# Editing an antibody Fv against an HTH crp-type domain-containing protein

The starting design is an antibody Fv whose heavy and light variable domains sit against a largely helical surface of the target, an HTH crp-type domain-containing protein from Gammaproteobacteria.

Target sequence: MIRSLAALVRRLSGNIRTLALKNIYSRLIHLLESRAQQEGDHRVIHERLTHQLMADMIGASREMVSRIMSDLSKGGYIETSRESICIKRRLPSGW

Starting design: VH: QVQLVQSGAEVKKPGASVKVSCKAFGYNFTDSIIHWVRQAPGQGLEWVGWILIKDDITNYAQKFQGRVTMTRDTSISTAYMELSRLRSDDTAVYYCARYDFTEDTEEIWGQGTMVTVSS VL: DIQMTQSPSSVSASVGDRVTIACRASESIGKLLNWYQQRPGKAPQLLIYAASNLESGVPSRFSGSGSGTDFTLTINSLQPEDFATYYCQQDSILGSTFGGGTKLEIK

Here is the predicted structure of the unmutated complex.
Amino acid sequence: MIRSLAALVRRLSGNIRTLALKNIYSRLIHLLESRAQQEGDHRVIHERLTHQLMADMIGASREMVSRIMSDLSKGGYIETSRESICIKRRLPSGW
Amino acid sequence: QVQLVQSGAEVKKPGASVKVSCKAFGYNFTDSIIHWVRQAPGQGLEWVGWILIKDDITNYAQKFQGRVTMTRDTSISTAYMELSRLRSDDTAVYYCARYDFTEDTEEIWGQGTMVTVSS
Amino acid sequence: DIQMTQSPSSVSASVGDRVTIACRASESIGKLLNWYQQRPGKAPQLLIYAASNLESGVPSRFSGSGSGTDFTLTINSLQPEDFATYYCQQDSILGSTFGGGTKLEIK
């Protein structure tokens, strides 16, 4: 009985973790969209948003934010500089 | 130099558990994500999961939910993957890898650990 | 989990040939698609990331294209060292999935 409960708890924990990751992703996308300003053909975030600052704002680890930002950059959705984040294409709502 | 060194080959019976280690050298272990990937003999690559070392956060492939546990010991720069309730189709080489999801960091793979599950 | 379907499962070709390998995702993954080369007895090596970007040190005869669900790896002017198995991989913070692989055999 205890072993069966432990297996169930492990499966439920995995499902919760997956939902939490999708939620963190969505919160980061929402943050970026909310801070962007239209400038010609581009949307630009002029604030200095470090990965640590974004992580604090959405309640995630810096490393999680860094991974998501890397995915967005590699996918061609954003381009970052020290002082700004340029949104090149509409950010994906999920993966 | 940067490298990941894995523990030696294991032979296990069905129903047992195996714990594979992956020791990191030459970089800041706590600032990384370690992925685990397996490959059955003559078969393709299969992602098992990742662990975010600093915060001990894990994400597992659905197939392994409930049977895999990934942990780490930052004092010895070592990640672990434990797979329980082994079956014969868990026979594979298990790799750890530091995936570079930023362009500043090199992707590094361990040498692989053969796990054989047989009666 | 996202499913990755890779084709063909194997191909035989001669040195100097052009080879194209296809990969299809079960749902849109944008450009978050990597290509790996694996030689027998070795760990996989990253060739292309984000659908079309060559990893440092990868010969220019390798190229990748695609976005969304359909992706290709092309090897122009096949060389003897290109005899290997090739895998596509969808990869993001939410998880990862490899294609089934394509074994490239030299005639």

Residues are numbered sequentially along each chain, not by an antibody numbering scheme. All structures and effects on binding are computed estimates, and none has been measured.

In CDR-H2, heavy W50 and N59 rest against target L21, heavy L52 and I57 cover target M64, and heavy D55 hydrogen-bonds to target S61. Heavy D31 and K54 lie by target E63, while heavy F101 in CDR-H3 lies along the helix carrying target R67. In CDR-L3, light D91 forms a salt bridge with that arginine, and light L94 meets target W95.

## Trial 1: light L94D

The light L94D edit is predicted to be damaging relative to the starting design, which remains the incumbent, or best design so far. Leucine places a hydrocarbon side chain against target W95, whereas the aspartate variant has no reliable modelled placement. A charged group is probably a poor replacement beside this aromatic ring.

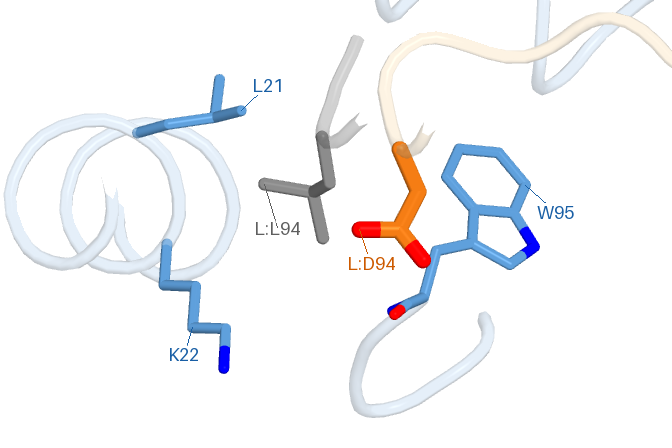
Light L94D is shown with the old side chain in gray, the new one in orange, and target L21, K22 and W95 in blue. Throughout, dashed lines are the polar contacts of just the one model drawn; the description keeps to bonds found in a majority of the models.

## Trial 2: heavy F101R

With heavy F101R, the design scores above the incumbent. Phenylalanine lies against target S66, R67 and S70, with a backbone hydrogen bond to target K74. Arginine finds no consistent partner, although heavy I57 gains contact with target A20. The local contacts do not explain the improvement. The edit is carried forward.

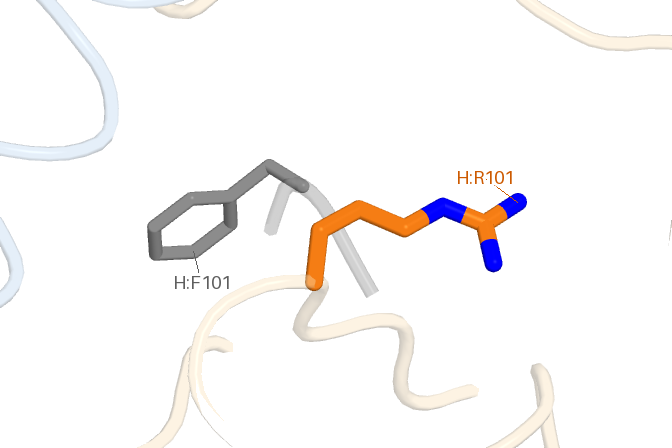
Heavy F101R is shown with the old binder laid onto the new pose and no target residue near enough to draw.

## Trial 3: heavy D55N

Heavy D55N is expected to give a much weaker binder, and the incumbent stays. Aspartate hydrogen-bonds to target S61, but with asparagine the binding arrangement becomes uncertain. The side chains are similar in size, which suggests that this site depends on the charge or the hydrogen-bond acceptors of the carboxylate.

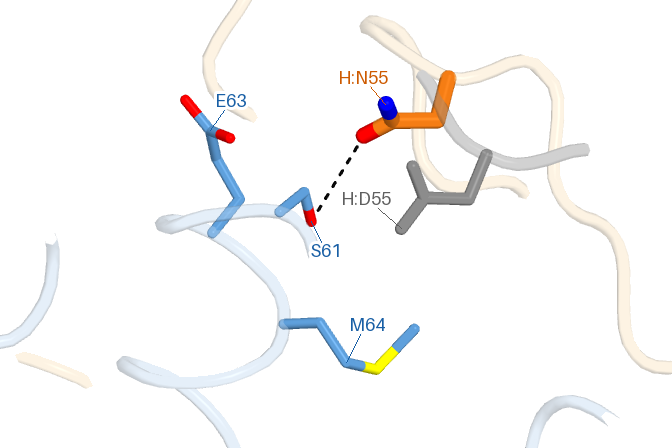
Heavy D55N appears beside target S61, E63 and M64.

## Trial 4: light L94D

Repeated on the design carrying heavy R101, light L94D scores far below the incumbent and is discarded. Again, a leucine touching target W95 gives way to a variant with no dependable pose. The same direction in both backgrounds supports a preference for a nonpolar side chain here.

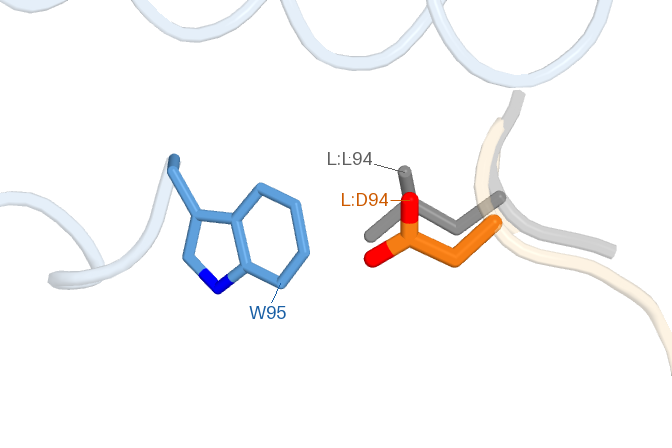
Light L94D appears next to target W95.

## Trial 5: heavy D31R

The CDR-H1 edit heavy D31R is predicted to be advantageous and joins the incumbent. Aspartate holds a negative charge near target E63, while arginine only grazes target E63 and R67. Relief of repulsion is therefore a likelier explanation than a new bond. Heavy L52 also gains contact with target R67, although other interactions disappear, including the salt bridge from light D91.

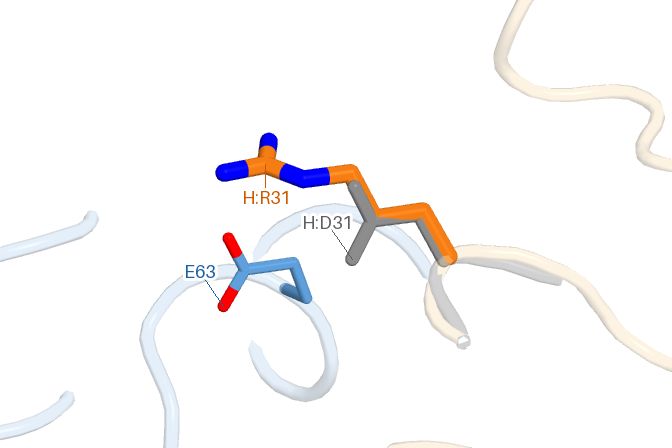
Heavy D31R is shown near target E63, with the old binder laid onto the new pose.

## Trial 6: light L94F

Light L94F is predicted to be tolerated, scoring about level with the incumbent. Leucine now touches target Y25 and W95, and the larger ring extends this to target L21 and K22. Elsewhere the light D91 salt bridge returns, while heavy L52 loses target R67. These and other exchanges bring no clear net benefit, so leucine stays.

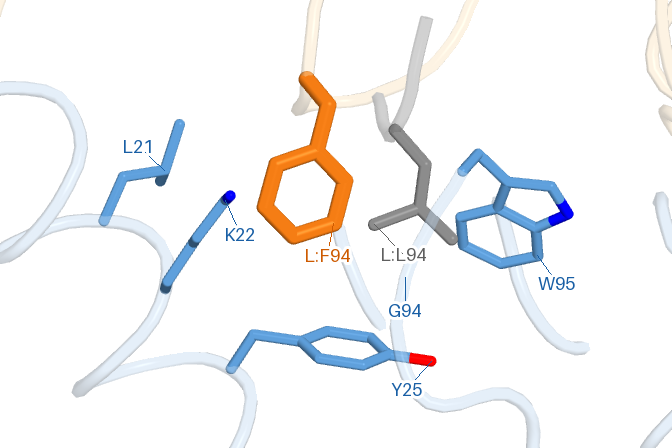
Light L94F is drawn among target L21, K22, Y25, G94 and W95.

## Trial 7: heavy D100L

In CDR-H3, heavy D100L is predicted to destabilize the complex. The incumbent's aspartate forms a salt bridge with target R67, whereas leucine makes no lasting contact. Light D91 picks up a bridge to the same arginine, but this apparently does not compensate. The edit is dropped.

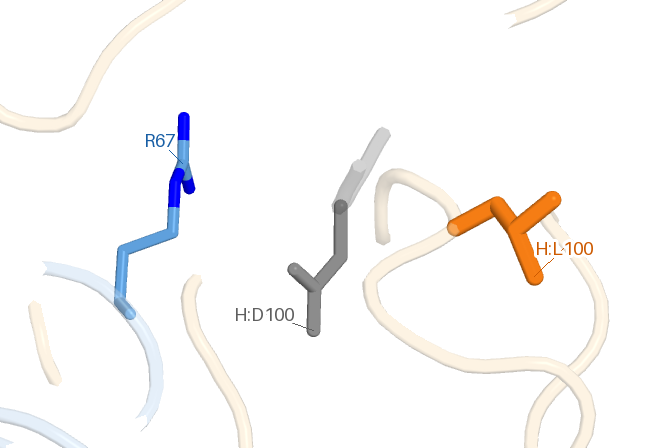
Heavy D100L is shown with target R67.

## Trial 8: heavy L52F

The heavy L52F variant is expected to be a stronger binder and becomes the incumbent. Phenylalanine keeps leucine's contacts with target M64 and R67 and adds target E63. Its broad ring plausibly covers the nonpolar portions of these long side chains better. Heavy R31 also settles against target E63, and the salt bridge to target R67 passes from heavy D100 to light D91.

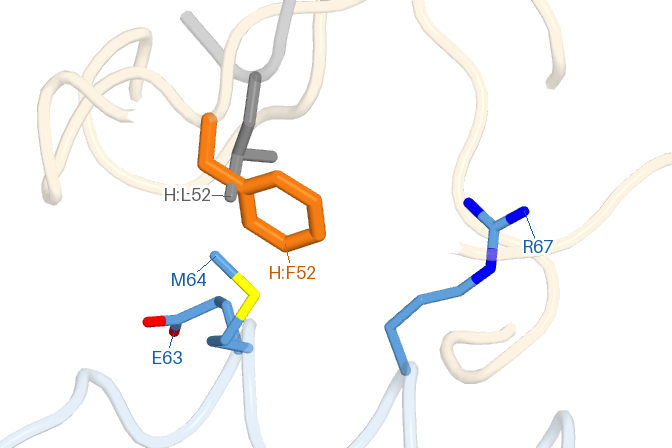
Heavy L52F appears with target E63, M64 and R67.

## Trial 9: heavy W50N

Heavy W50N scores below the incumbent and is not kept. Tryptophan rests on target L21, but the smaller, polar asparagine has no persistent partner. The loss of hydrophobic cover probably outweighs a new contact between heavy K54 and target S61.

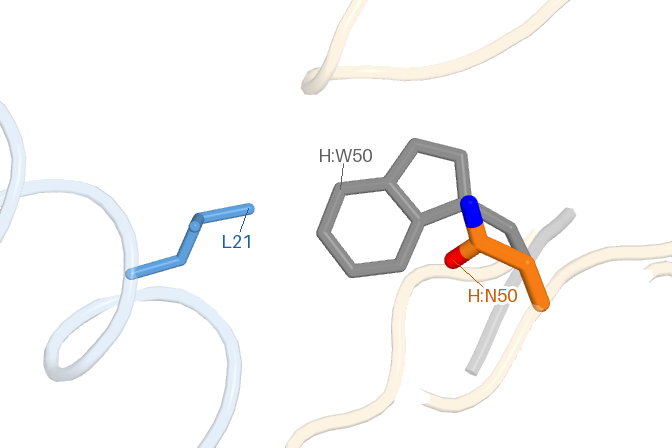
Heavy W50N is drawn beside target L21.

## Trial 10: heavy R101Y

A weaker binder is expected from heavy R101Y, so arginine remains. Arginine only brushes target K74, whereas tyrosine lies against target R67. Both aromatic residues tried here thus make closer contact than arginine yet score below it. The contacts leave the reason open, and show that touching the target need not help.

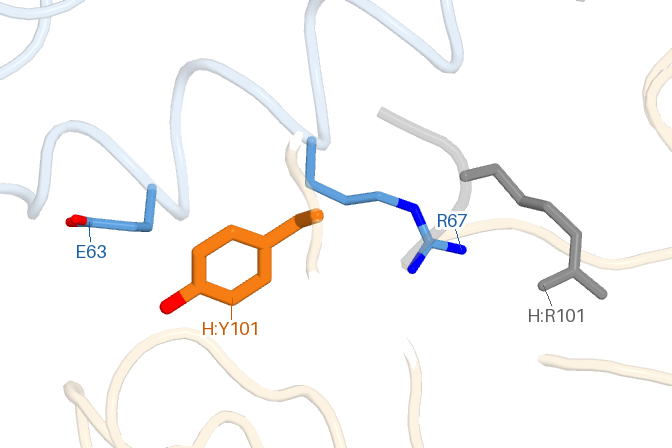
Heavy R101Y is shown with target E63 and R67, the old binder laid onto the new pose.

## Trial 11: heavy F52D

Heavy F52D is predicted to be severely damaging. The ring spans target E63, M64 and R67, while aspartate retains only target M64. It offers less nonpolar surface and may be repelled by target E63. A restored salt bridge from heavy D100 to target R67 does not rescue it, and the incumbent keeps phenylalanine.

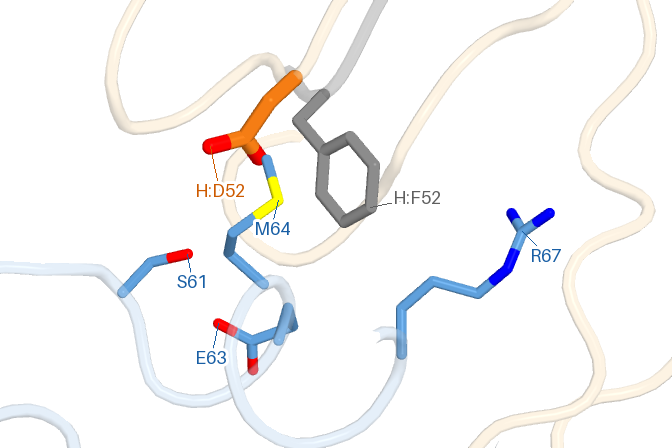
Heavy F52D appears among target S61, E63, M64 and R67.

## Trial 12: light L94F

Tried with heavy F52 in place, light L94F again scores about the same as the incumbent and is not adopted. Leucine contacts target W95, and phenylalanine adds target Y25 and G94. Either hydrophobic side chain seems to satisfy this patch.

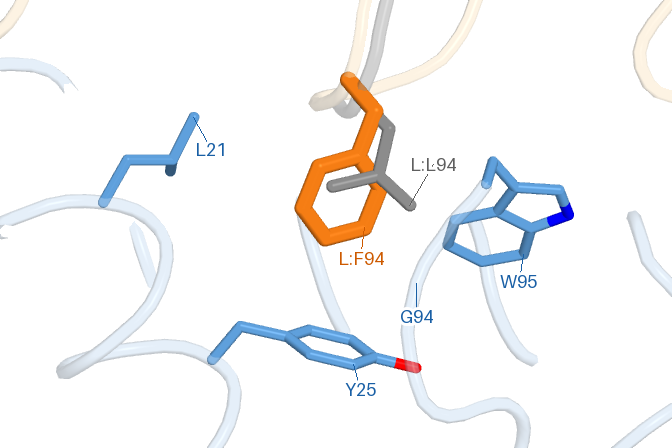
Light L94F is shown beside target L21, Y25, G94 and W95.

## Trial 13: heavy R31S, heavy D100P and light L94F

Together, heavy R31S, heavy D100P and light L94F are predicted to stabilize the complex, and all enter the incumbent. Heavy R31 forms a salt bridge with target E63 but also sits near the positive target R62. Serine replaces the bridge with a hydrogen bond and avoids that like-charge pairing.

Heavy D100 has no regular partner in the outgoing incumbent, whereas proline rests against target R67 and may stiffen the loop. Light F94 reaches beyond target W95 to target L21, Y25 and G94, and heavy Y60 in the framework gains a hydrogen bond to target R17. No single edit can take the credit: light L94F alone makes little difference, and the heavy edits are not tested separately.

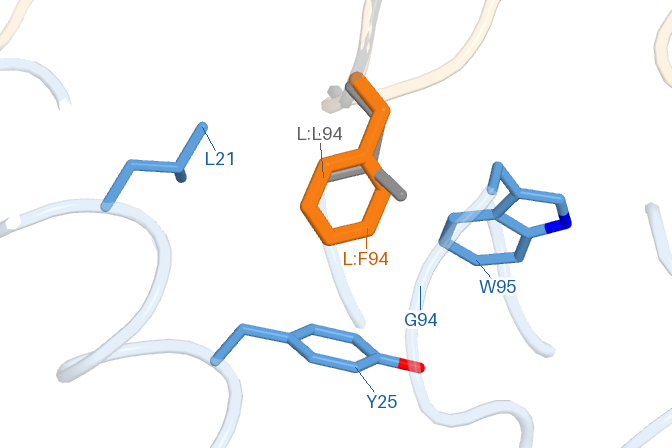
Light L94F is drawn with target L21, Y25, G94 and W95.

## Trial 14: heavy K54M

The CDR-H2 edit heavy K54M scores below the incumbent and is set aside. Methionine preserves the contact with target S61 but cannot form lysine's salt bridge with target E63. The missing charge is a likely cause, though heavy I33 and P100 also lose contact with target R67.

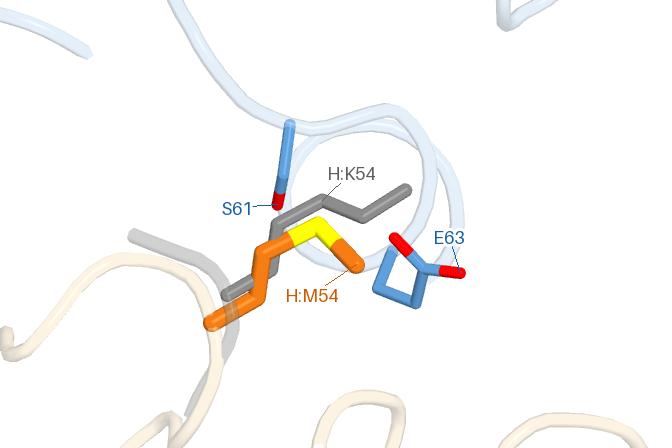
Heavy K54M appears next to target S61 and E63.

## Trial 15: heavy D55T, light G30N and light S92E

Combining heavy D55T, light G30N and light S92E is predicted to destabilize the complex greatly, so the incumbent stands. Before the edits, heavy D55 hydrogen-bonds to the backbone and side chain of target S61. Light G30 in CDR-L1 skims target K74 and G75, and light S92 touches target W95 and makes a backbone hydrogen bond to target R67. The variant cannot be placed with confidence. The heavy D55N result makes the lost aspartate a reasonable suspect, but the light edits may contribute too.

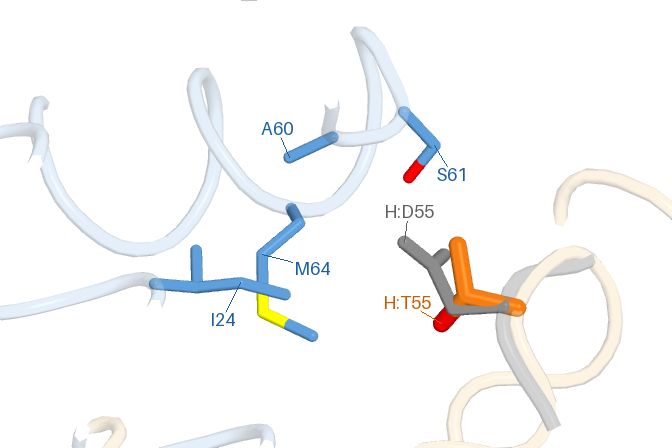
Heavy D55T is shown with target I24, A60, S61 and M64, the variant laid onto the earlier design's pose.

## The final design: heavy D31S, L52F, D100P and F101R with light L94F

The best design comes from trial 13. It scores far above the start, and its interface is predicted with confidence.

Final sequence: VH: QVQLVQSGAEVKKPGASVKVSCKAFGYNFTSSIIHWVRQAPGQGLEWVGWIFIKDDITNYAQKFQGRVTMTRDTSISTAYMELSRLRSDDTAVYYCARYPRTEDTEEIWGQGTMVTVSS VL: DIQMTQSPSSVSASVGDRVTIACRASESIGKLLNWYQQRPGKAPQLLIYAASNLESGVPSRFSGSGSGTDFTLTINSLQPEDFATYYCQQDSIFGSTFGGGTKLEIK

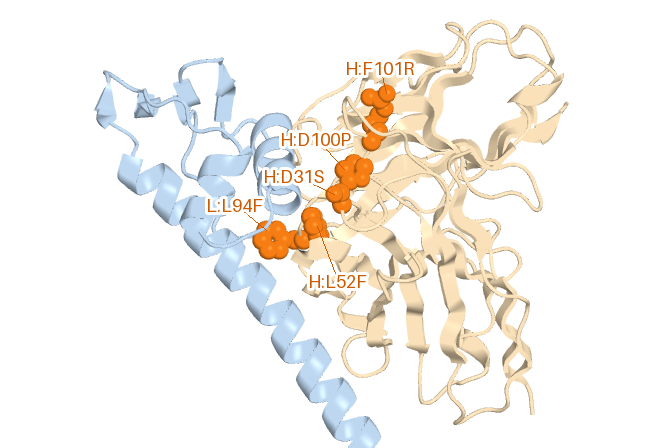
The final complex has the target in pale blue, the binder in pale orange, and side chains that differ from the start as orange spheres.

## What this target wants from a binder

The predictions favor large hydrophobic side chains in CDR-H2, with heavy W50 on target L21 and heavy F52 across target E63, M64 and R67. Beside them, they favor specific polar partners: heavy D55 for target S61 and heavy K54 for target E63. At light position 94, either leucine or phenylalanine suits target W95. Light D91 and I93 also engage target R67 in the final model, though neither is tested by an edit.

Arginine is preferred over aromatic residues at heavy position 101, for unclear reasons. Heavy S31 and P100 are supported only as part of a combination. The predictions argue against aspartate at heavy positions 31 and 52 or light position 94, leucine at heavy position 100, a small polar replacement for heavy W50, and removing the charge from heavy K54 or D55.